# Nanobody design against a RelE/ParE family toxin

The target is a type II toxin-antitoxin system RelE/ParE family toxin from Zoogloeaceae.

Target sequence: MSTRVAVRITRNFERNLDEIETFLTHADVPDAFDRLLDELSEQVIPTLERHPDIGRDYLMRPTDSIEAQLKREAVIGLLNARDDSGNIREYVLKHYLILYLWLPESLHLLAIRHQRQLAFDLGRADPAS

Starting nanobody, numbered sequentially along the chain: QVQLQESGGGLVQAGGSLRLSCVASGRSISRAQMVWFRQAPGKERKFVAAIFVKYTSYAESVKGRFTISRDNAKNTVHLQMNSLKPEDTAVYYCHSDGSYDDGDYWGKGTQVTVSS

In silico complex, binder last:
């Protein structure tokens, strides 16, 4: 039975979107960013509201770089500091990965990266960078 | 720092309309999730409507009567409320999510009173 959750957009996710826009503009494909925003609005958010368990487990997946391992450890530290019992998952798109935290009544979009990036950028200007 | 200021509330007869505005400062709302909540006296705050880019969602009790929209140039979010009912009477709050581990941002609210 699906759990209905409120999807929340974090400021770090917003910052990641700005960085992706800059990247796509420099690569001379700004229309790709508009397509990403449409995909988030029309597919990703509605899907996650109804099926928050659809993403793949983030913490149990192998990492492919030291940077990715360090970012994973920062996520684990954040969860432990807040004593949350949530589930960290990745929602996979054709060109992007979305990191989200699933809690009993809410779901937080934490970060988004292009698939060419090595790891999610969780840089909240905090010391865990 | 982020500040949210609501306006547009007032007294209106049932069946009437009001348009609420929420002006944000200290943050662009173009990629933010902006939310309206409302709180009737003695009750908990309840979700009314949300907007993120093109995605909008509404509480069942207001679907078809309320419309949320955004004006990025003015950094403002609106709630158009039509076919108002006495049960819509509440203080309406504009809300913007912070980071996962930071607090949320709330306006001071604007009173909407719907008389029968």
């Amino acid at each position: 039975m699906s759990t209905r959750v409120a999807v929340r957009i974090t400021r770090n996710f917003e910052r990641n979107l700005d960085e992706i826009e800059t990247f796509l503009t420099h690569a001379d494909v700004p229309d790709a960013f508009d397509r990403l925003l449409d995909e988030l609005s029309e597919q990703v958010i509605p899907t996650l509201e109804r099926h928050p368990d659809i993403g793949r487990d983030y913490l149990m997946r192998p990492t492919d770089s030291i940077e990715a391992q360090l970012k994973r450890e920062a996520v684990i530290g954040l969860l432990n500091a807040r004593d949350d019992s949530g589930n960290i998952r990745e929602y996979v798109l054709k060109h992007y990965l979305i990191l989200y935290l699933w809690l009993p009544e809410s779901l937080h979009l934490l970060a988004i990266r292009h698939q060419r990036q090595l790891a999610f950028d969780l840089g909240r200007a905090d010391p865990a960078s | 720092q982020v500040q949210l200021q609501e306006s547009g509330g007032g007294l209106v007869q049932a069946g009437g309309s009001l348009r609420l505005s929420c002006v944000a400062s200290g943050r662009s709302i173009s990629r933010a999730q902006m939310v309206w909540f409302r709180q009737a006296p003695g009750k908990e705050r309840k979700f009314v409507a949300a907007i993120f880019v093109k995605y909008t969602s509404y509480a069942e009790s207001v679907k078809g009567r309320f419309t949320i929209s955004r004006d990025n140039a003015k950094n403002t979010v609106h709630l158009q409320m039509n076919s108002l009912k006495p049960e819509d009477t509440a203080v309406y709050y504009c809300h913007s999510d912070g980071s996962y581990d930071d607090g949320d941002y709330w306006g001071k609210g604007t009173q909407v009173t719907v008389s029968s």

All structures and outcomes described here are computed predictions and may differ from how the proteins really bind.

## Tyr100→Asp

In the starting design, Tyr100 in the binder's CDR3 lay against target Leu78, Arg82, Leu101 and Leu110, and hydrogen-bonded to Arg82 and Asp84. Replacing it with aspartate was predicted to be tolerated, and the baseline stayed as it was.

Asp100 only grazed target Arg11, and binder Gly98 lost its backbone hydrogen bond to that residue. Binder Lys54 gained a salt bridge to target Glu42, which may have compensated, but the contacts do not fully explain why losing the ring cost so little.

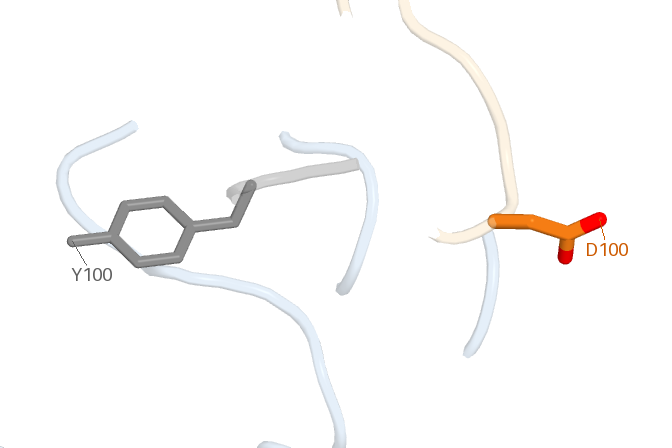
Tyr100→Asp with the old binder laid onto the new pose, the old side chain gray and the new one orange; target residues, blue in close-ups, are too distant to appear here. The close-ups each come from a single predicted structure, whose polar contacts are dashed; the text counts only contacts that most of the models share.

## Gly98→Pro

Binder Gly98, also in CDR3, shared a backbone-to-backbone hydrogen bond with target Arg11. The proline variant ranked about level with the baseline and was not carried forward.

Pro98 lacked that bond and merely brushed target Arg8 and His108. Salt bridges from binder Asp101 to target Arg124 and from binder Asp104 to target Arg8 disappeared, while binder Tyr100 picked up target Leu79. These polar contacts were apparently dispensable at this stage.

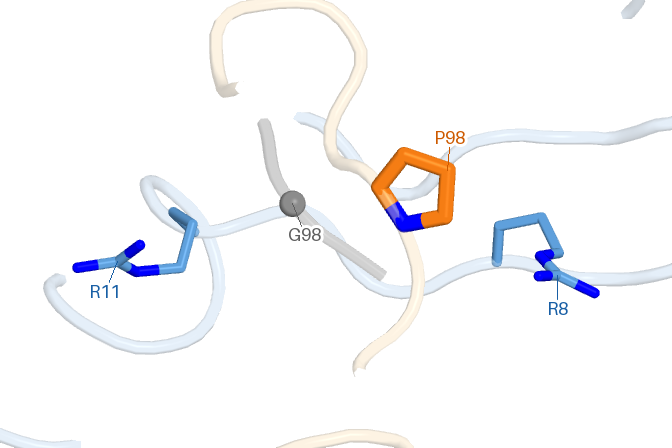
Gly98→Pro with target Arg8 and Arg11.

## Val53→Ile

Val53 in the binder's CDR2 rested on Leu37, a helical residue of the target. With isoleucine the modelled interaction got stronger, and this variant became the baseline.

Ile53 touched the same leucine, and its extra carbon probably filled the hydrophobic contact more completely. The gain came even though binder Asp101 and Asp104 lost their salt bridges to target Arg124 and Arg8.

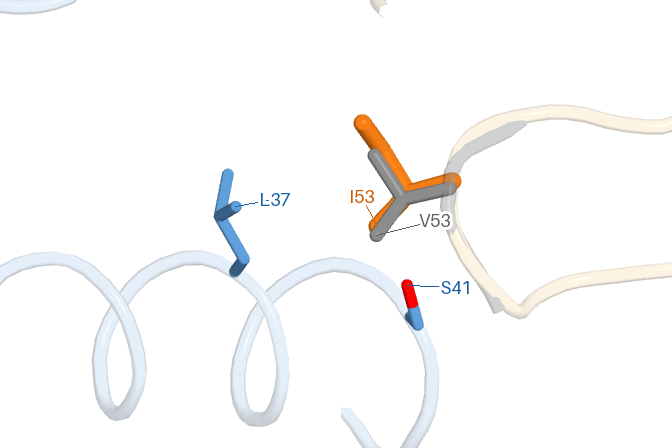
Val53→Ile with target Leu37 and Ser41.

## Ile53→Arg

The new binder Ile53, in contact with target Leu37, was next changed to arginine. By the model, this variant was far less likely to bind, so isoleucine was retained.

The complex could no longer be placed with confidence, leaving no contacts to interpret. A long, charged side chain is presumably a poor match for a site that accommodated the compact, nonpolar valine and isoleucine.

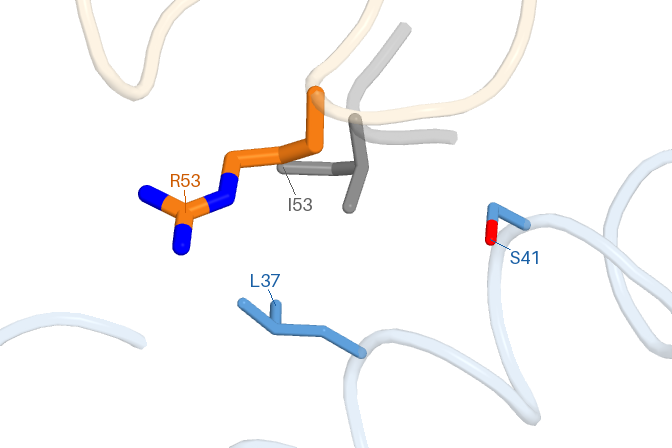
Ile53→Arg with target Leu37 and Ser41.

## Phe52→Ile

Binder Phe52 in CDR2 touched Ile9 on a target strand and Ile45 on a target helix. Isoleucine was predicted to be advantageous here and joined Ile53 in the baseline.

Ile52 kept the same partners, but the surroundings shifted. Binder Ile53 reached target Leu40, binder Arg31 met target Leu17, and binder Asp102 settled against target Arg11. Binder Gln33 let go of target Val7 and Ile9, and binder Tyr100 left target Leu110. A smaller side chain that was still hydrophobic may have let neighbouring residues sit closer to the target.

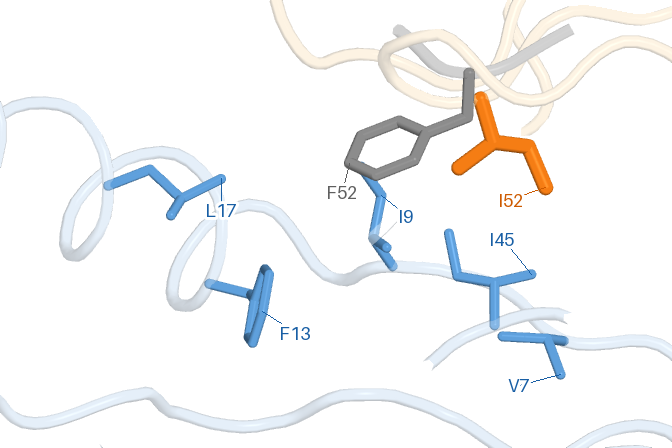
Phe52→Ile with target Val7, Ile9, Phe13, Leu17 and Ile45.

## Tyr100→Glu

In this baseline, binder Tyr100 lay on the target strand residues Leu101, Leu103 and His108. The glutamate variant ranked worse and was dropped.

Glu100 found no stable partner, and neighbouring binder Ser99 lost its contact with target Thr10 and its hydrogen bond to His108. A carboxylate is a poor substitute for a ring against leucines. Since aspartate had been tolerated in the starting design, the tyrosine may have mattered more once it occupied this patch alongside Ser99.

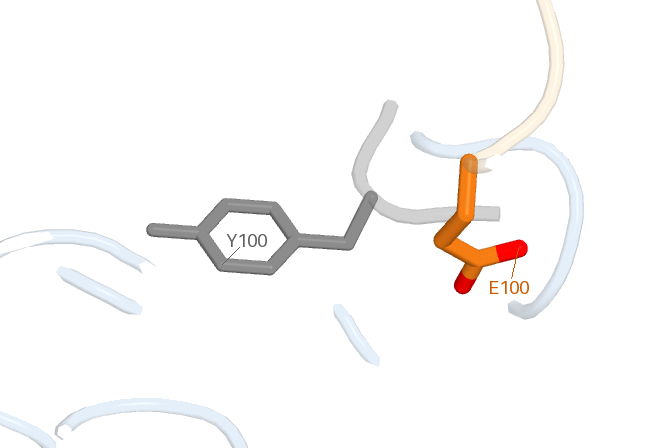
Tyr100→Glu with the old binder laid onto the new pose and no target residue near enough to be drawn.

## Ile52→Asn

Binder Ile52, which bridged target Ile9 and Ile45, was replaced by asparagine. The mutation was predicted to be severely damaging, and the baseline kept isoleucine.

The model gave no reliable arrangement of the complex. Asparagine is close to isoleucine in size, so polarity was the likely problem. Phenylalanine and isoleucine can both cover nonpolar surface, whereas an amide buried there would shed water with little chance of replacing its hydrogen bonds.

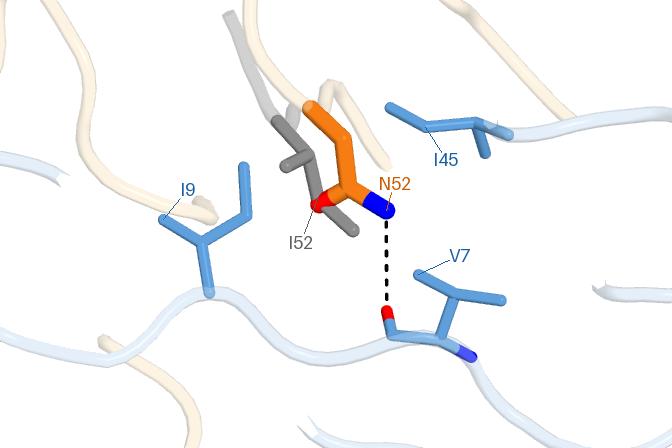
Ile52→Asn with target Val7, Ile9 and Ile45.

## Tyr100→His

This variant put histidine in place of binder Tyr100, which was still lying against target Leu101, Leu103 and His108. The modelled interaction got weaker, and tyrosine stayed.

His100 contacted and hydrogen-bonded to Arg82 in a target loop instead. Binder Ser99 lost its bond to target His108, and binder Asp101 lost its hold on target Thr10 and the Arg11 backbone. As with glutamate, leaving the strand patch seems to have unsettled the adjacent part of CDR3.

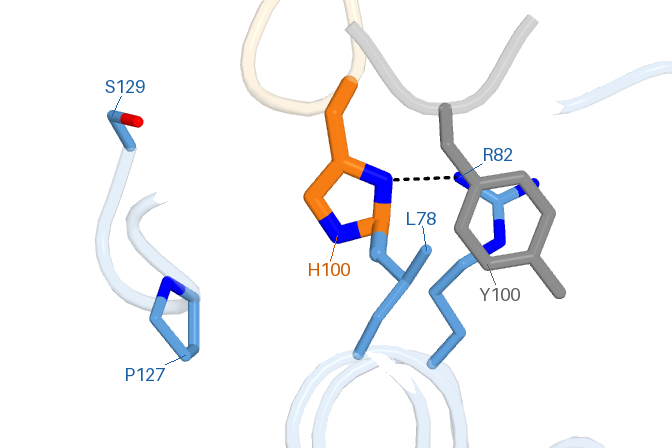
Tyr100→His with the old binder laid onto the new pose, showing target Leu78, Arg82, Pro127 and Ser129.

## Arg31→Tyr

Arg31 in the binder's CDR1 formed salt bridges with target Asp18 and Glu21 and lay along Glu14, Leu17 and Phe33, all in helices. Tyrosine ranked better and was carried forward with Ile52 and Ile53.

Tyr31 gave up the salt bridges, kept the other contacts and extended to target Leu37. Binder Ile53 also gained target Ile9, and the backbone of binder Gly98 hydrogen-bonded to target Arg8. Despite the nearby acidic residues, this site appears to reward hydrophobic coverage more than charge pairing.

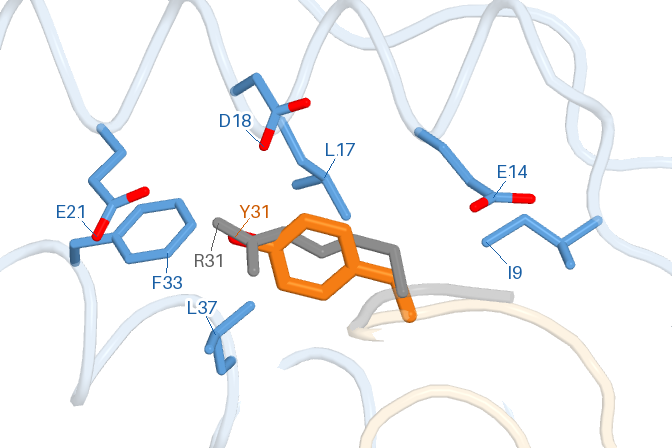
Arg31→Tyr with target Ile9, Glu14, Leu17, Asp18, Glu21, Phe33 and Leu37.

## Gln33→Leu

Binder Gln33 in CDR1 made only faint contact with the target strand at Val7, Arg8 and Ile9. Leucine made binding less likely, by the model, and was not adopted.

Both Leu33 and binder Ile52 now leaned on target Arg8, so the contacts give no clear reason for the decline. One possibility is that the exposed backbone of a strand suits a polar neighbour better.

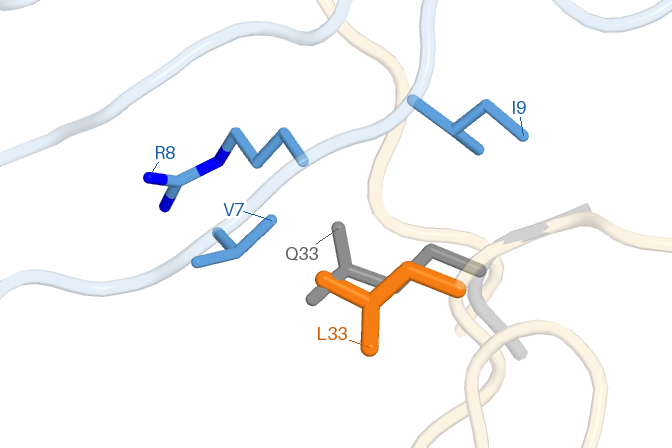
Gln33→Leu with target Val7, Arg8 and Ile9.

## Ser99→Asn

Ser99 in the binder's CDR3 sat against target Thr10 and hydrogen-bonded to target His108. The asparagine variant ranked far worse, leaving the baseline unchanged.

Asn99 still touched Thr10, but the His108 bond was gone, as was the backbone bond from binder Gly98 to target Arg8. The larger amide probably could not reproduce the short reach of the serine hydroxyl without displacing the loop.

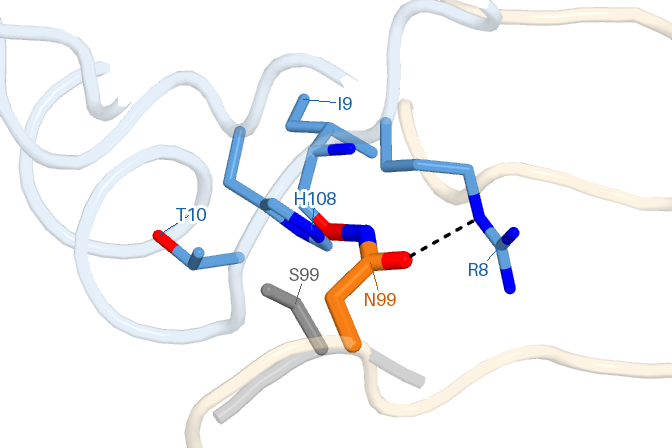
Ser99→Asn with target Arg8, Ile9, Thr10 and His108.

## Lys54→Arg

Binder Lys54 in CDR2 formed a salt bridge with target Asp38, and its backbone hydrogen-bonded to target Ser41. Arginine left the modelled interaction essentially unchanged, so the baseline kept lysine.

Arg54 preserved those interactions and added a salt bridge to target Asp34 and contact with Leu37. The backbone of binder Tyr55 also bonded to target Ser41. Either positive residue seems adequate beside this acidic helix face, and extra contacts did not mean a better design.

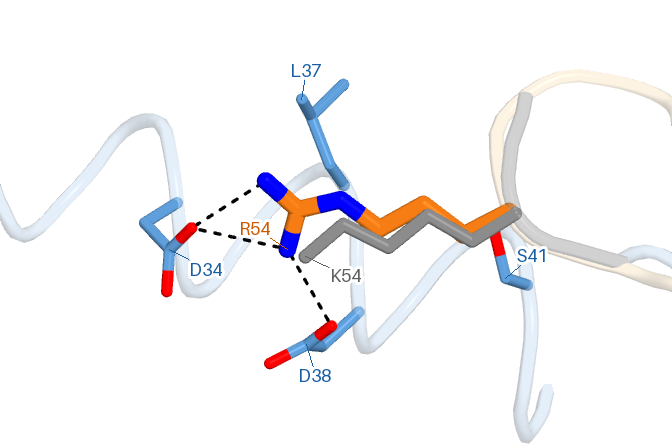
Lys54→Arg with target Asp34, Leu37, Asp38 and Ser41.

## Ser99→Gln

Glutamine was tried in place of binder Ser99, the partner of target Thr10 and His108. The modelled interaction became much weaker, and serine was retained.

Gln99 only skimmed target Arg8 and His108, with neither the Thr10 contact nor the hydrogen bond. Together with the asparagine result, this suggests that the site needs a small side chain and that hydrogen-bonding ability alone is insufficient.

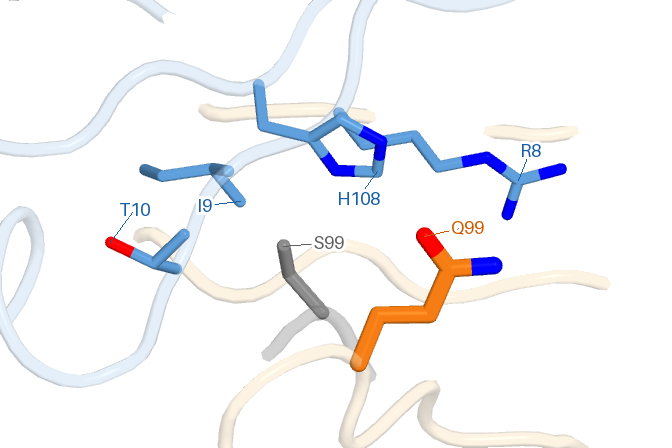
Ser99→Gln with target Arg8, Ile9, Thr10 and His108.

## Tyr31→Lys

Binder Tyr31, which covered target Glu14, Leu17, Phe33 and Leu37, was mutated to lysine. This was predicted to be damaging and was not kept.

Lys31 restored the salt bridges to target Asp18 and Glu21 and touched Leu17 and Phe33, but missed Glu14 and Leu37. Binder Ile53 and Gly98 lost their contacts with target Ile9 and Arg8, although binder Gln33 engaged that strand instead. As with arginine, charge pairing apparently could not match the broad surface of the ring.

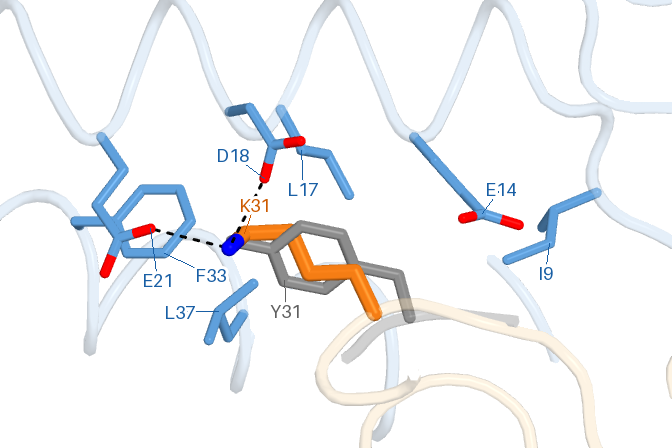
Tyr31→Lys with target Ile9, Glu14, Leu17, Asp18, Glu21, Phe33 and Leu37.

## Tyr31→Asn

Asparagine was substituted for the same binder tyrosine, with its contacts to target Glu14, Leu17, Phe33 and Leu37. The variant ranked far below the baseline, so Tyr31 remained.

Asn31 hydrogen-bonded to target Asp18 and Glu21 and touched Leu17 and Phe33, while the surrounding contacts shifted as they had with lysine. Being short and neutral, it offered neither the coverage of tyrosine nor the charge of lysine, which may explain the larger drop.

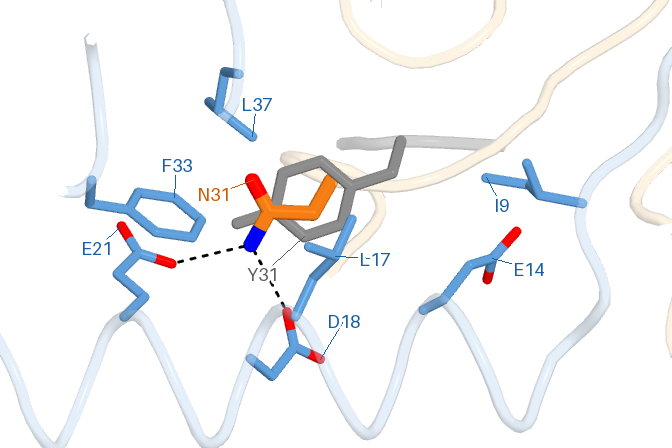
Tyr31→Asn with target Ile9, Glu14, Leu17, Asp18, Glu21, Phe33 and Leu37.

## Best design

The best design carried Arg31→Tyr + Phe52→Ile + Val53→Ile. It ranked far better than the starting nanobody, and its interface was predicted with confidence.

Final sequence: QVQLQESGGGLVQAGGSLRLSCVASGRSISYAQMVWFRQAPGKERKFVAAIIIKYTSYAESVKGRFTISRDNAKNTVHLQMNSLKPEDTAVYYCHSDGSYDDGDYWGKGTQVTVSS

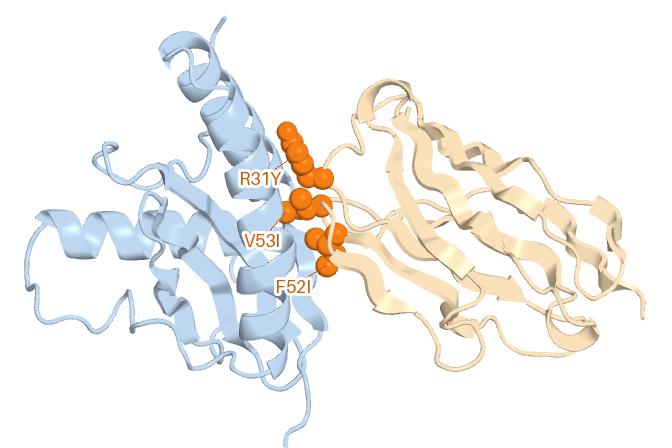
The whole final complex, with the target pale blue, the binder pale orange and the side chains that differ from the start shown as orange spheres.

## What the predictions favor

The predictions favor hydrophobic coverage of the target surface formed by Ile9, Leu17, Phe33, Leu37, Leu40 and Ile45. On the binder, this meant tyrosine at 31 and isoleucine at 52 and 53. Beside that core, binder position 54 accepted lysine or arginine facing target Asp38. Binder Tyr55 on target Ser41, Ile45, Pro46 and Glu49, and binder Arg27 paired with target Glu14, also belonged to the interface but were never varied.

In CDR3, the model preferred a small serine at 99 against target Thr10 and His108 and, in the improved designs, tyrosine at 100 near target Leu101. Binder Asp97 and Asp102 paired with target Arg8 and Arg11, though their importance was not tested.

The predictions argue against polar or charged replacements at binder positions 52 and 53, larger amides at 99, leucine at 33, and glutamate or histidine at 100. They also discourage trading the ring at 31 for salt bridges or hydrogen bonds to target Asp18 and Glu21.